Designing a minibinder against a GAF domain-containing protein

The target was a GAF domain-containing protein from Herminiimonas, or possibly one domain of it.

Target sequence: MPQQANEMTAAGRAEHEDLAQVIARIERLGKGLFGVTACVVLLHAPDEVLAETAFSSSAHRFCAGLPLGEALQLMPEKASPFSPALGKVDNFEVRFCALQPLRDRAGNVVGRVALIHERTRDFTSGDGHWMVDLAALIERELHFSGFSAASSRTGS

Starting binder sequence: MRLRLTPEERRRLLAAAEIYRLVIRVSTRHLARSTDPGERAELRRDIREAARSLARVERILAADQ

Predicted structure:
Amino acid sequence: MPQQANEMTAAGRAEHEDLAQVIARIERLGKGLFGVTACVVLLHAPDEVLAETAFSSSAHRFCAGLPLGEALQLMPEKASPFSPALGKVDNFEVRFCALQPLRDRAGNVVGRVALIHERTRDFTSGDGHWMVDLAALIERELHFSGFSAASSRTGS
Amino acid sequence: MRLRLTPEERRRLLAAAEIYRLVIRVSTRHLARSTDPGERAELRRDIREAARSLARVERILAADQ
Repeated sequence: MPQQANEMTAAGRAEHEDLAQVIARIERLGKGLFGVTACVVLLHAPDEVLAETAFSSSAHRFCAGLPLGEALQLMPEKASPFSPALGKVDNFEVRFCALQPLRDRAGNVVGRVALIHERTRDFTSGDGHWMVDLAALIERELHFSGFSAASSRTGS
Repeated sequence: MRLRLTPEERRRLLAAAEIYRLVIRVSTRHLARSTDPGERAELRRDIREAARSLARVERILAADQ
């Protein structure tokens, strides 16, 4: 009685939502927050269950192939109408990308948030603030969900 | 009289509200499973902060009506 019924009632009311579903919702909200063609979250999961999202769409596959650094990366660093497309995803050419590493509490890179857009786009200081806040939100959820980093701890 | 939000401002606030609701829901689920006092304190703090932020956002959105 005390161990199962009380916890089940609270969990049942809160509706269990696995981390993959939470991440997908964050991707949808991030798209709206930044007004971009796609917002993609990719995690370095040890059992590859959450890494399955890396193959859920061509946007996810494109973002999974981008080199990831230690800090926010903008591609191109300055908006230019003459810069070539970074690649193609579904029915659009990617002309802007912002890539933010996600970190665990130890500081190891455990994933990324990517914004991709079909038009050239500036990345303002306001966008940077939102990206930091979004990354922090995701990182907090990873911590409390019990997420464990995969073997990709390569120097963070 | 209500202060009008631009469409972009409204979009950002709607997305932020949903993000805060998500934080509350997920943190509440984790709290129901947690037995560590430090972890529980962090989760309660996160819920309180998200609830305050959500209330602020909802007030702004309601005033836009």

Every structure and binding outcome here was predicted by computation, with no experimental measurement behind it.

1. For predicted binding to the target, S27->N was highly beneficial. This position lay on the binder's first helix, where serine had only grazed the target's E141. Asparagine reaches farther and ends in an amide, and it formed a hydrogen bond with the target's R140. The binder also settled differently: its I19 gained contact with the target's W130 and L134, and its Y20 with W130, while salt bridges to the target's D127 and R105 disappeared. The new hydrogen bond and the added hydrophobic contact probably both contributed. This mutant became the current lead.

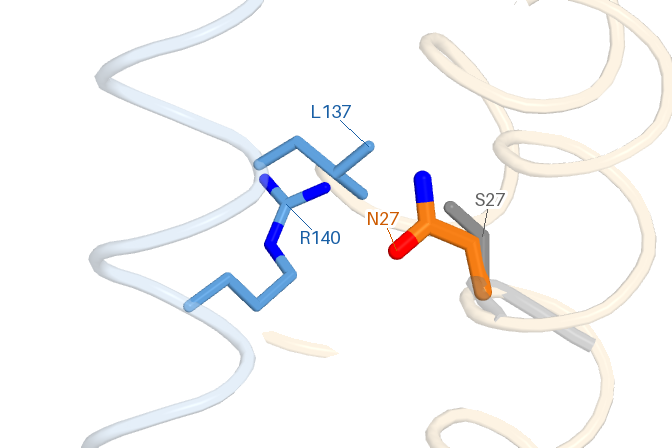
S27->N beside target L137 and R140, with the old binder laid onto the new pose, the old side chain gray, the new one orange and the target's residues blue. Throughout, dashed lines are the polar contacts of just the one model drawn; the discussion ignores those that don't recur across predictions.

2. Here was the call for E18->M: predicted binding was sharply down from the current lead. Glutamate and methionine both lay against the target's L29 from the first helix, so the local contacts did not explain it. A hydrophobic side chain might have seemed a natural partner for leucine, but the swap also removed a negative charge. Nearby, the binder's I19 lost the target's W130 and L134, and its V26 lost L137. A new hydrogen bond from binder Y20 to target D133 evidently did not compensate, and E18 stayed.

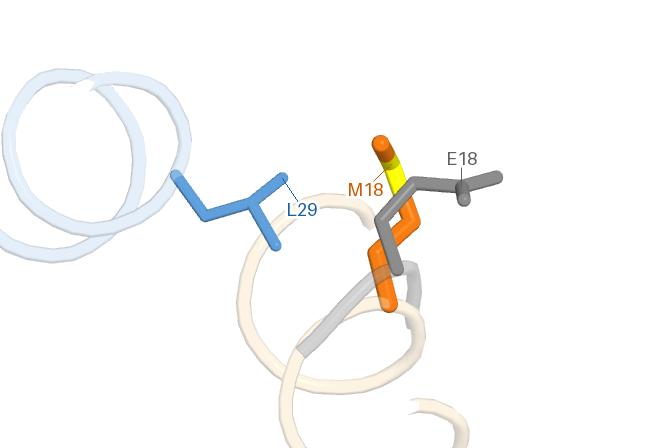
E18->M on the binder, shown with target L29.

3. The predicted binding outcome for R25->K, with the current lead as the point of comparison, was a wash. The binder's R25, on the first helix, sat close to an arginine of the target, also numbered R25. Lysine kept the positive charge and so preserved that potentially repulsive pairing, which may be why little changed. The mutation was not kept.

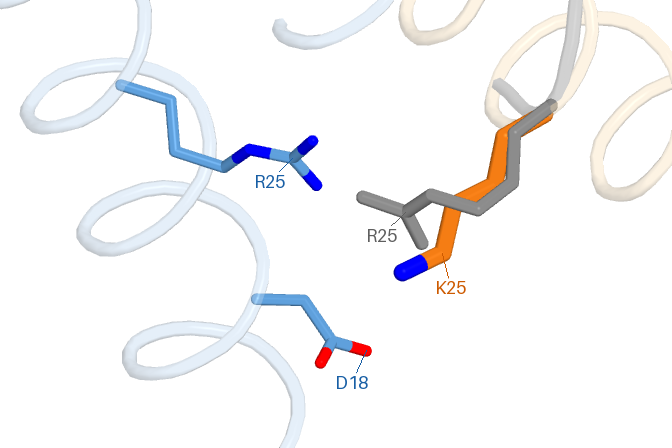
R25->K on the binder, shown with target D18 and R25.

4. For modelled binding, E9->Q was harmful. The position was near the start of the first helix, and neither side chain made lasting contact with the target. The differences appeared elsewhere. The binder's N27 lost its hydrogen bond to target R140, and its I19 and V26 lost the target's W130 and L137, while binder R12 picked up target F34 and D127. Any effect of removing the charge was presumably indirect, and the current lead stood.

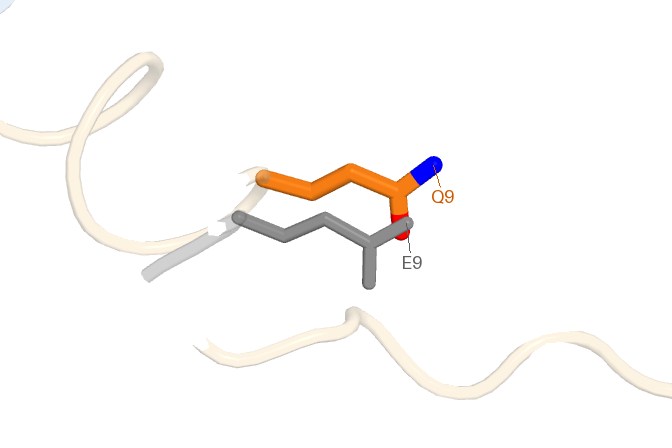
E9->Q on the binder, with no target residue close enough to be drawn.

5. Here was the call for E9->Q together with V23->L: predicted binding was up by a wide margin. Position 9 again stayed clear of the target. At position 23, midway along the first helix, leucine met the target's L137 just as valine had. Leucine is longer and better suited to a helix, so it may have filled that hydrophobic spot more snugly. The binder's Y20 also came to rest on the target's D133 and hydrogen-bonded to it, although I19 and V26 of the binder let go of target W130 and L137. Since E9->Q alone had hurt, the gain most likely came from V23->L. Both mutations were carried forward in the new current lead.

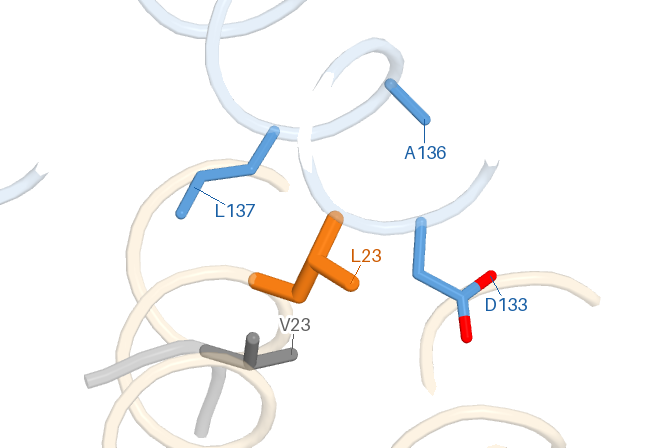
V23->L on the binder, shown with target D133, A136 and L137.

6. The computed binding outcome for E18->Q, set against the current lead, was a large loss. Glutamine has nearly the shape of glutamate and still touched the target's L29, but it carries no charge. Farther along the helix, binder V26 lost target F144, and binder N27 lost its hydrogen bond to R140. Taken with the methionine result, this suggested that the negative charge mattered. It may have complemented the target's nearby R25, though no salt bridge between them was seen. E18 was retained.

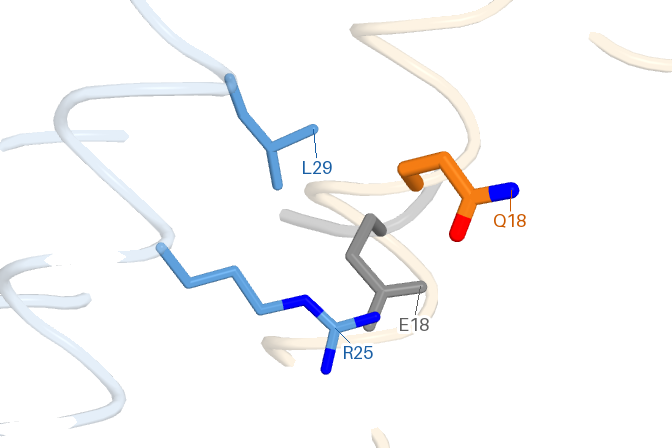
E18->Q on the binder, shown with target R25 and L29.

7. For predicted binding, E18->L with V26->A was very harmful. Leucine kept the contact with the target's L29 but again removed the charge. The binder's V26, on the same helix, had nestled against the target's R140, E141 and F144, whereas the smaller alanine only brushed R140 and E141. The salt bridge from binder E42 to target R140 was also lost. Either mutation could have done the damage, and neither was kept.

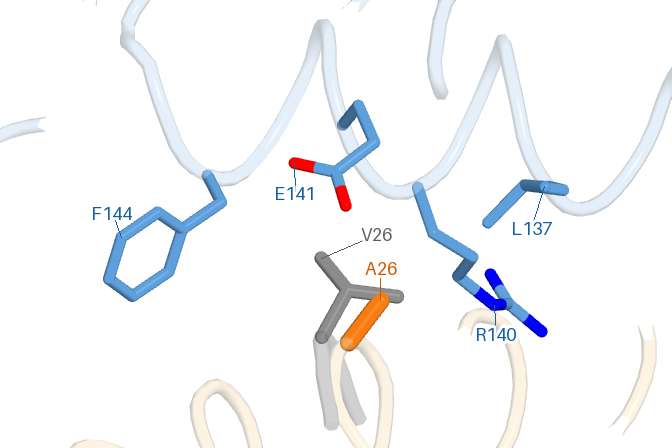
V26->A on the binder, shown with target L137, R140, E141 and F144.

8. Here was the call for R12->H with R25->F: modelled binding was down. Early in the first helix, the binder's R12 had lain across the target's L33 and W130 and hydrogen-bonded to the backbone of F34. Histidine kept the first two contacts, bonded to the backbone of L33 instead, and ended the close approach to the target's like-charged R121. The binder's position 25 had no stable contact by now, with either side chain. However, the binder moved as a whole, and its Y20 and L22 came away from the target's D133 and L137. That rearrangement may explain the loss, but it could not be assigned to one mutation. The current lead was unchanged.

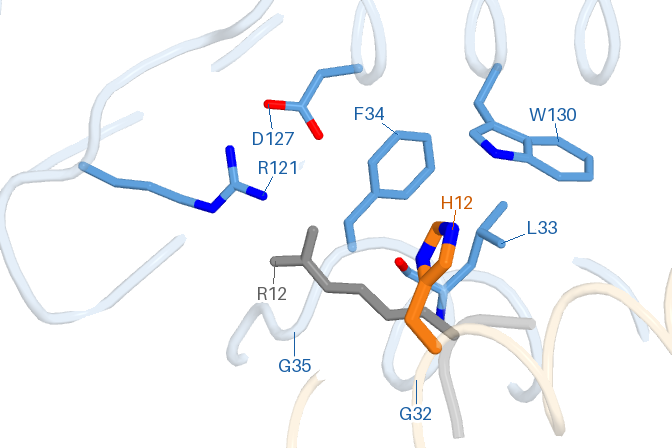
R12->H on the binder, with surrounding target residues including L33, F34, R121 and W130.

9. The predicted binding outcome for R11->E with I19->F, relative to the current lead, was a heavy loss. Both sat on the first helix, where position 11 made no consistent target contact with either charge. The binder's I19 had fitted among the target's L29, L33 and L134. Phenylalanine kept the latter two but traded L29 for the charged D133. The binder's R12 and A15 lost their side-chain contacts with target L33, and its Y20 lost the hydrogen bond to D133. The ring may have been too bulky for this leucine patch, although the charge reversal could also have contributed. Both mutations were dropped.

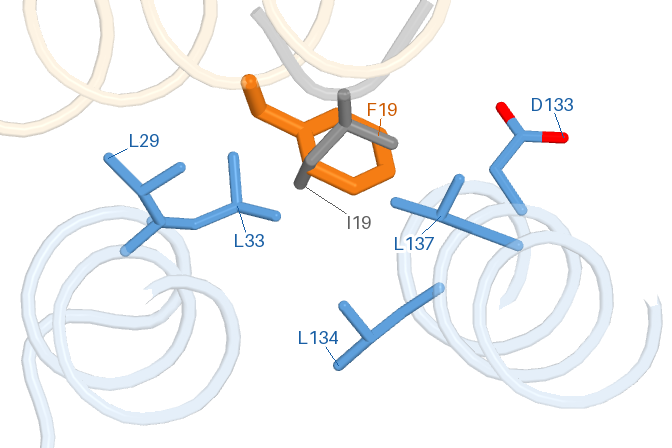
I19->F on the binder, shown with target L29, L33, D133, L134 and L137.

10. For computed binding, N27->V was harmful. Valine still leaned on the target's R140, but its side chain could not make asparagine's hydrogen bond. The binder's V26 also lost target R140, and its I19 lost L134. Since serine had also fared worse than asparagine, this position seemed to need a polar group with enough reach to engage the arginine. N27 remained.

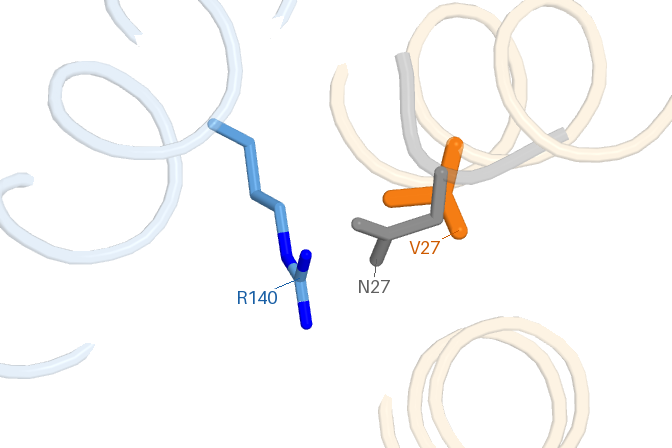
N27->V on the binder, shown with target R140.

11. Here was the call for L22->E with R29->Y: predicted binding was down. On the first helix, L22 had rested against the target's R25 and L137. Glutamate formed a salt bridge with that arginine, but it also put a charge against L137 and close to the target's like-charged E141. The binder's R29 had touched target F144 and hydrogen-bonded to the backbone of E15, and tyrosine exchanged both for the target's G12. Binder V26 and R33 lost F144 as well. These costs apparently outweighed the added salt bridge, though the two mutations' shares were unknown. Neither was adopted.

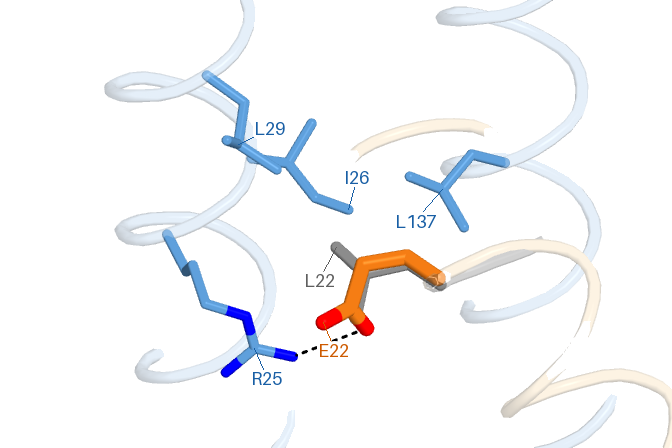
L22->E on the binder, shown with target R25, I26, L29 and L137.

12. The modelled binding outcome for E18->R with R29->F, compared with the current lead, was a large loss. Arginine at position 18 still touched the target's L29, but it reversed the charge in the neighborhood of target R25. Phenylalanine at position 29 kept the contact with target F144 but could not hydrogen-bond to the backbone of E15. The salt bridge from binder E42 to target R140 also vanished. The result fitted the earlier losses at position 18, without ruling out a cost from R29->F. The current lead was kept.

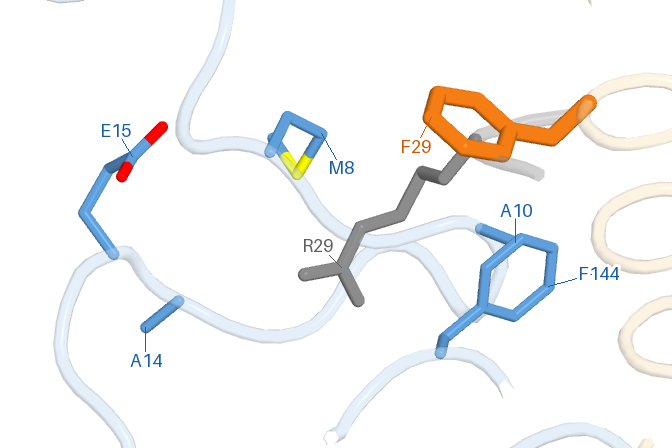
R29->F on the binder, with nearby target residues including A14, E15 and F144.

13. For predicted binding, R11->Q was inconsequential. Neither side chain engaged the target in a sustained way from this early turn of the first helix. The positive charge therefore seemed dispensable, though that did not establish whether the negative charge tried earlier was harmless. The current lead kept R11.

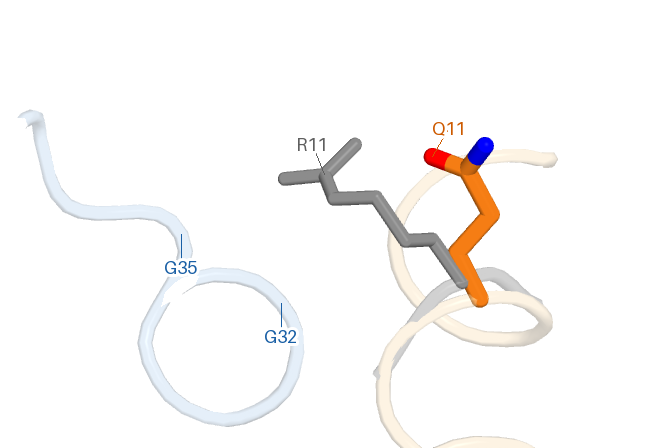
R11->Q on the binder, shown with target G32 and G35.

14. Here was the call for Y20->F with R25->Y: computed binding was steeply down. Phenylalanine lacks the hydroxyl with which the binder's Y20 had bonded to target D133, and the ring turned up against the target's W130 instead. Position 25, on the same helix, still had no lasting partner. The binder's R12, L22 and V26 lost contacts with the target's L33, L137 and R140, respectively. The missing hydroxyl was a plausible cause, but both mutants with an aromatic residue at position 25 had fared poorly, so the blame stayed unresolved. Neither mutation went forward.

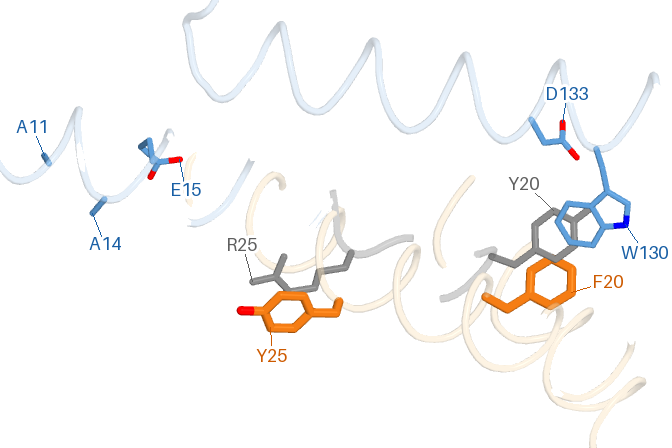
Y20->F and R25->Y on the binder, with nearby target residues including E15, W130 and D133.

15. The predicted binding outcome for R33->L, judged against the current lead, was a wash. Toward the end of the first helix, R33 had lain against the target's F144 and hydrogen-bonded to its backbone. Leucine gave up the bond but kept the contact, which suggested that the bond added little or that a more hydrophobic side chain made up for it. R33 stayed.

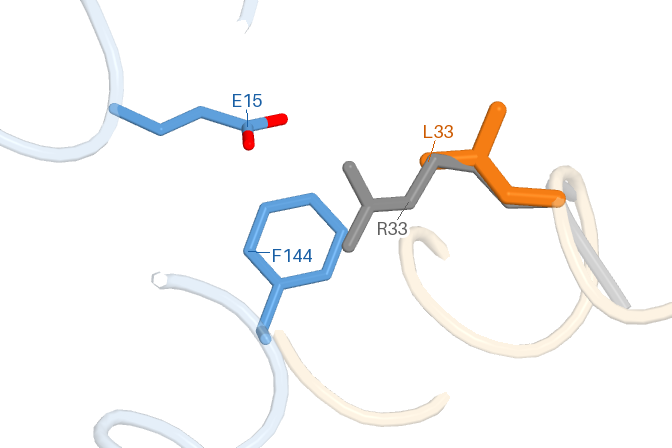
R33->L on the binder, shown with target E15 and F144.

16. For modelled binding, R33->F made no appreciable difference. Phenylalanine likewise met the target's F144 without the backbone hydrogen bond, while binder V26 lost its own contact with F144. Arginine, leucine and phenylalanine had now performed about equally, so this position appeared tolerant of varied side chains able to reach the ring. The current lead did not change.

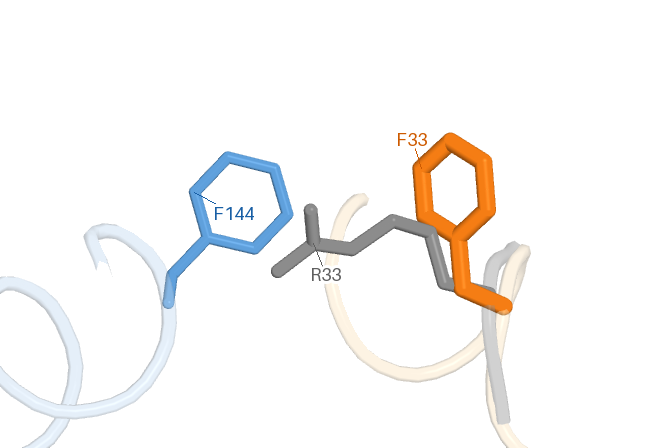
R33->F on the binder, shown with target F144.

17. Here was the call for V26->N with L43->E: predicted binding was far down. Asparagine hydrogen-bonded to the target's E141 but gave up valine's close fit against R140, E141 and F144. On the binder's second helix, L43 had only skimmed target R140. Glutamate there formed a salt bridge with it, but the neighboring binder E42 lost its own, so one bridge simply replaced another. As with alanine, the loss of valine's fit was a reasonable suspect, but position 26 was never changed alone. Both mutations were discarded.

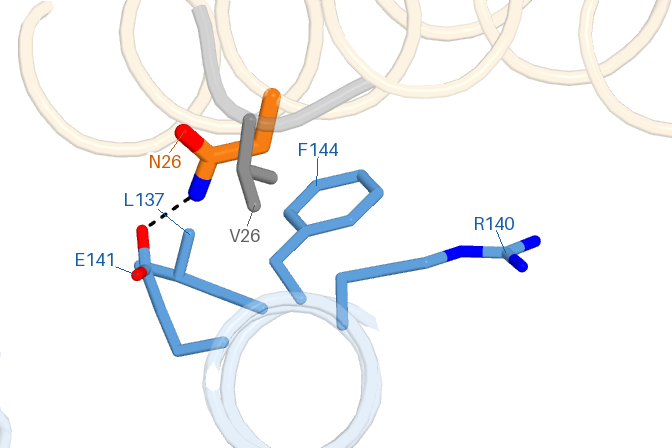
V26->N on the binder, shown with target L137, R140, E141 and F144.

The best design overall was mutant 5, which carried E9->Q, V23->L and S27->N. It was predicted to bind far better than the starting design, and its interface was modelled with confidence.

Final binder sequence: MRLRLTPEQRRRLLAAAEIYRLLIRVNTRHLARSTDPGERAELRRDIREAARSLARVERILAADQ

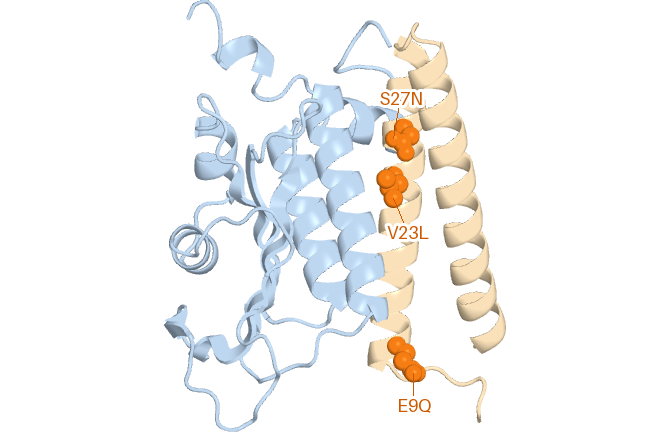
The whole final complex, with the target pale blue, the binder pale orange and the side chains that differ from the start as orange spheres.

For this target, the predictions favored a first helix that laid aliphatic side chains along the target's hydrophobic surface. The binder's I19 sat among target L29, L33 and L134, its L22 and L23 covered L137, and its V26 fitted against R140, E141 and F144. At one end, binder R12, A15 and A16 covered target L33 and W130, and at the other, binder R29, H30 and R33 gathered around F144. Polar partners completed the interface: binder Y20 bonded to target D133, while N27 and the second helix's E42 and D46 engaged target R140.

The clearest predicted preferences were for asparagine at binder position 27, glutamate at 18 and, most likely, leucine over valine at 23. Position 33 accepted leucine or phenylalanine, and position 11 accepted glutamine. The main things to avoid were removing the negative charge at 18 and giving up the hydrogen bond at 27. With less certainty, because the mutations came in pairs, the predictions also disfavored an aromatic ring at 19, loss of the hydroxyl at 20, and a smaller or polar residue at 26. Mutants that gained a salt bridge while giving up hydrophobic contact at 22 or 26 were predicted to bind worse.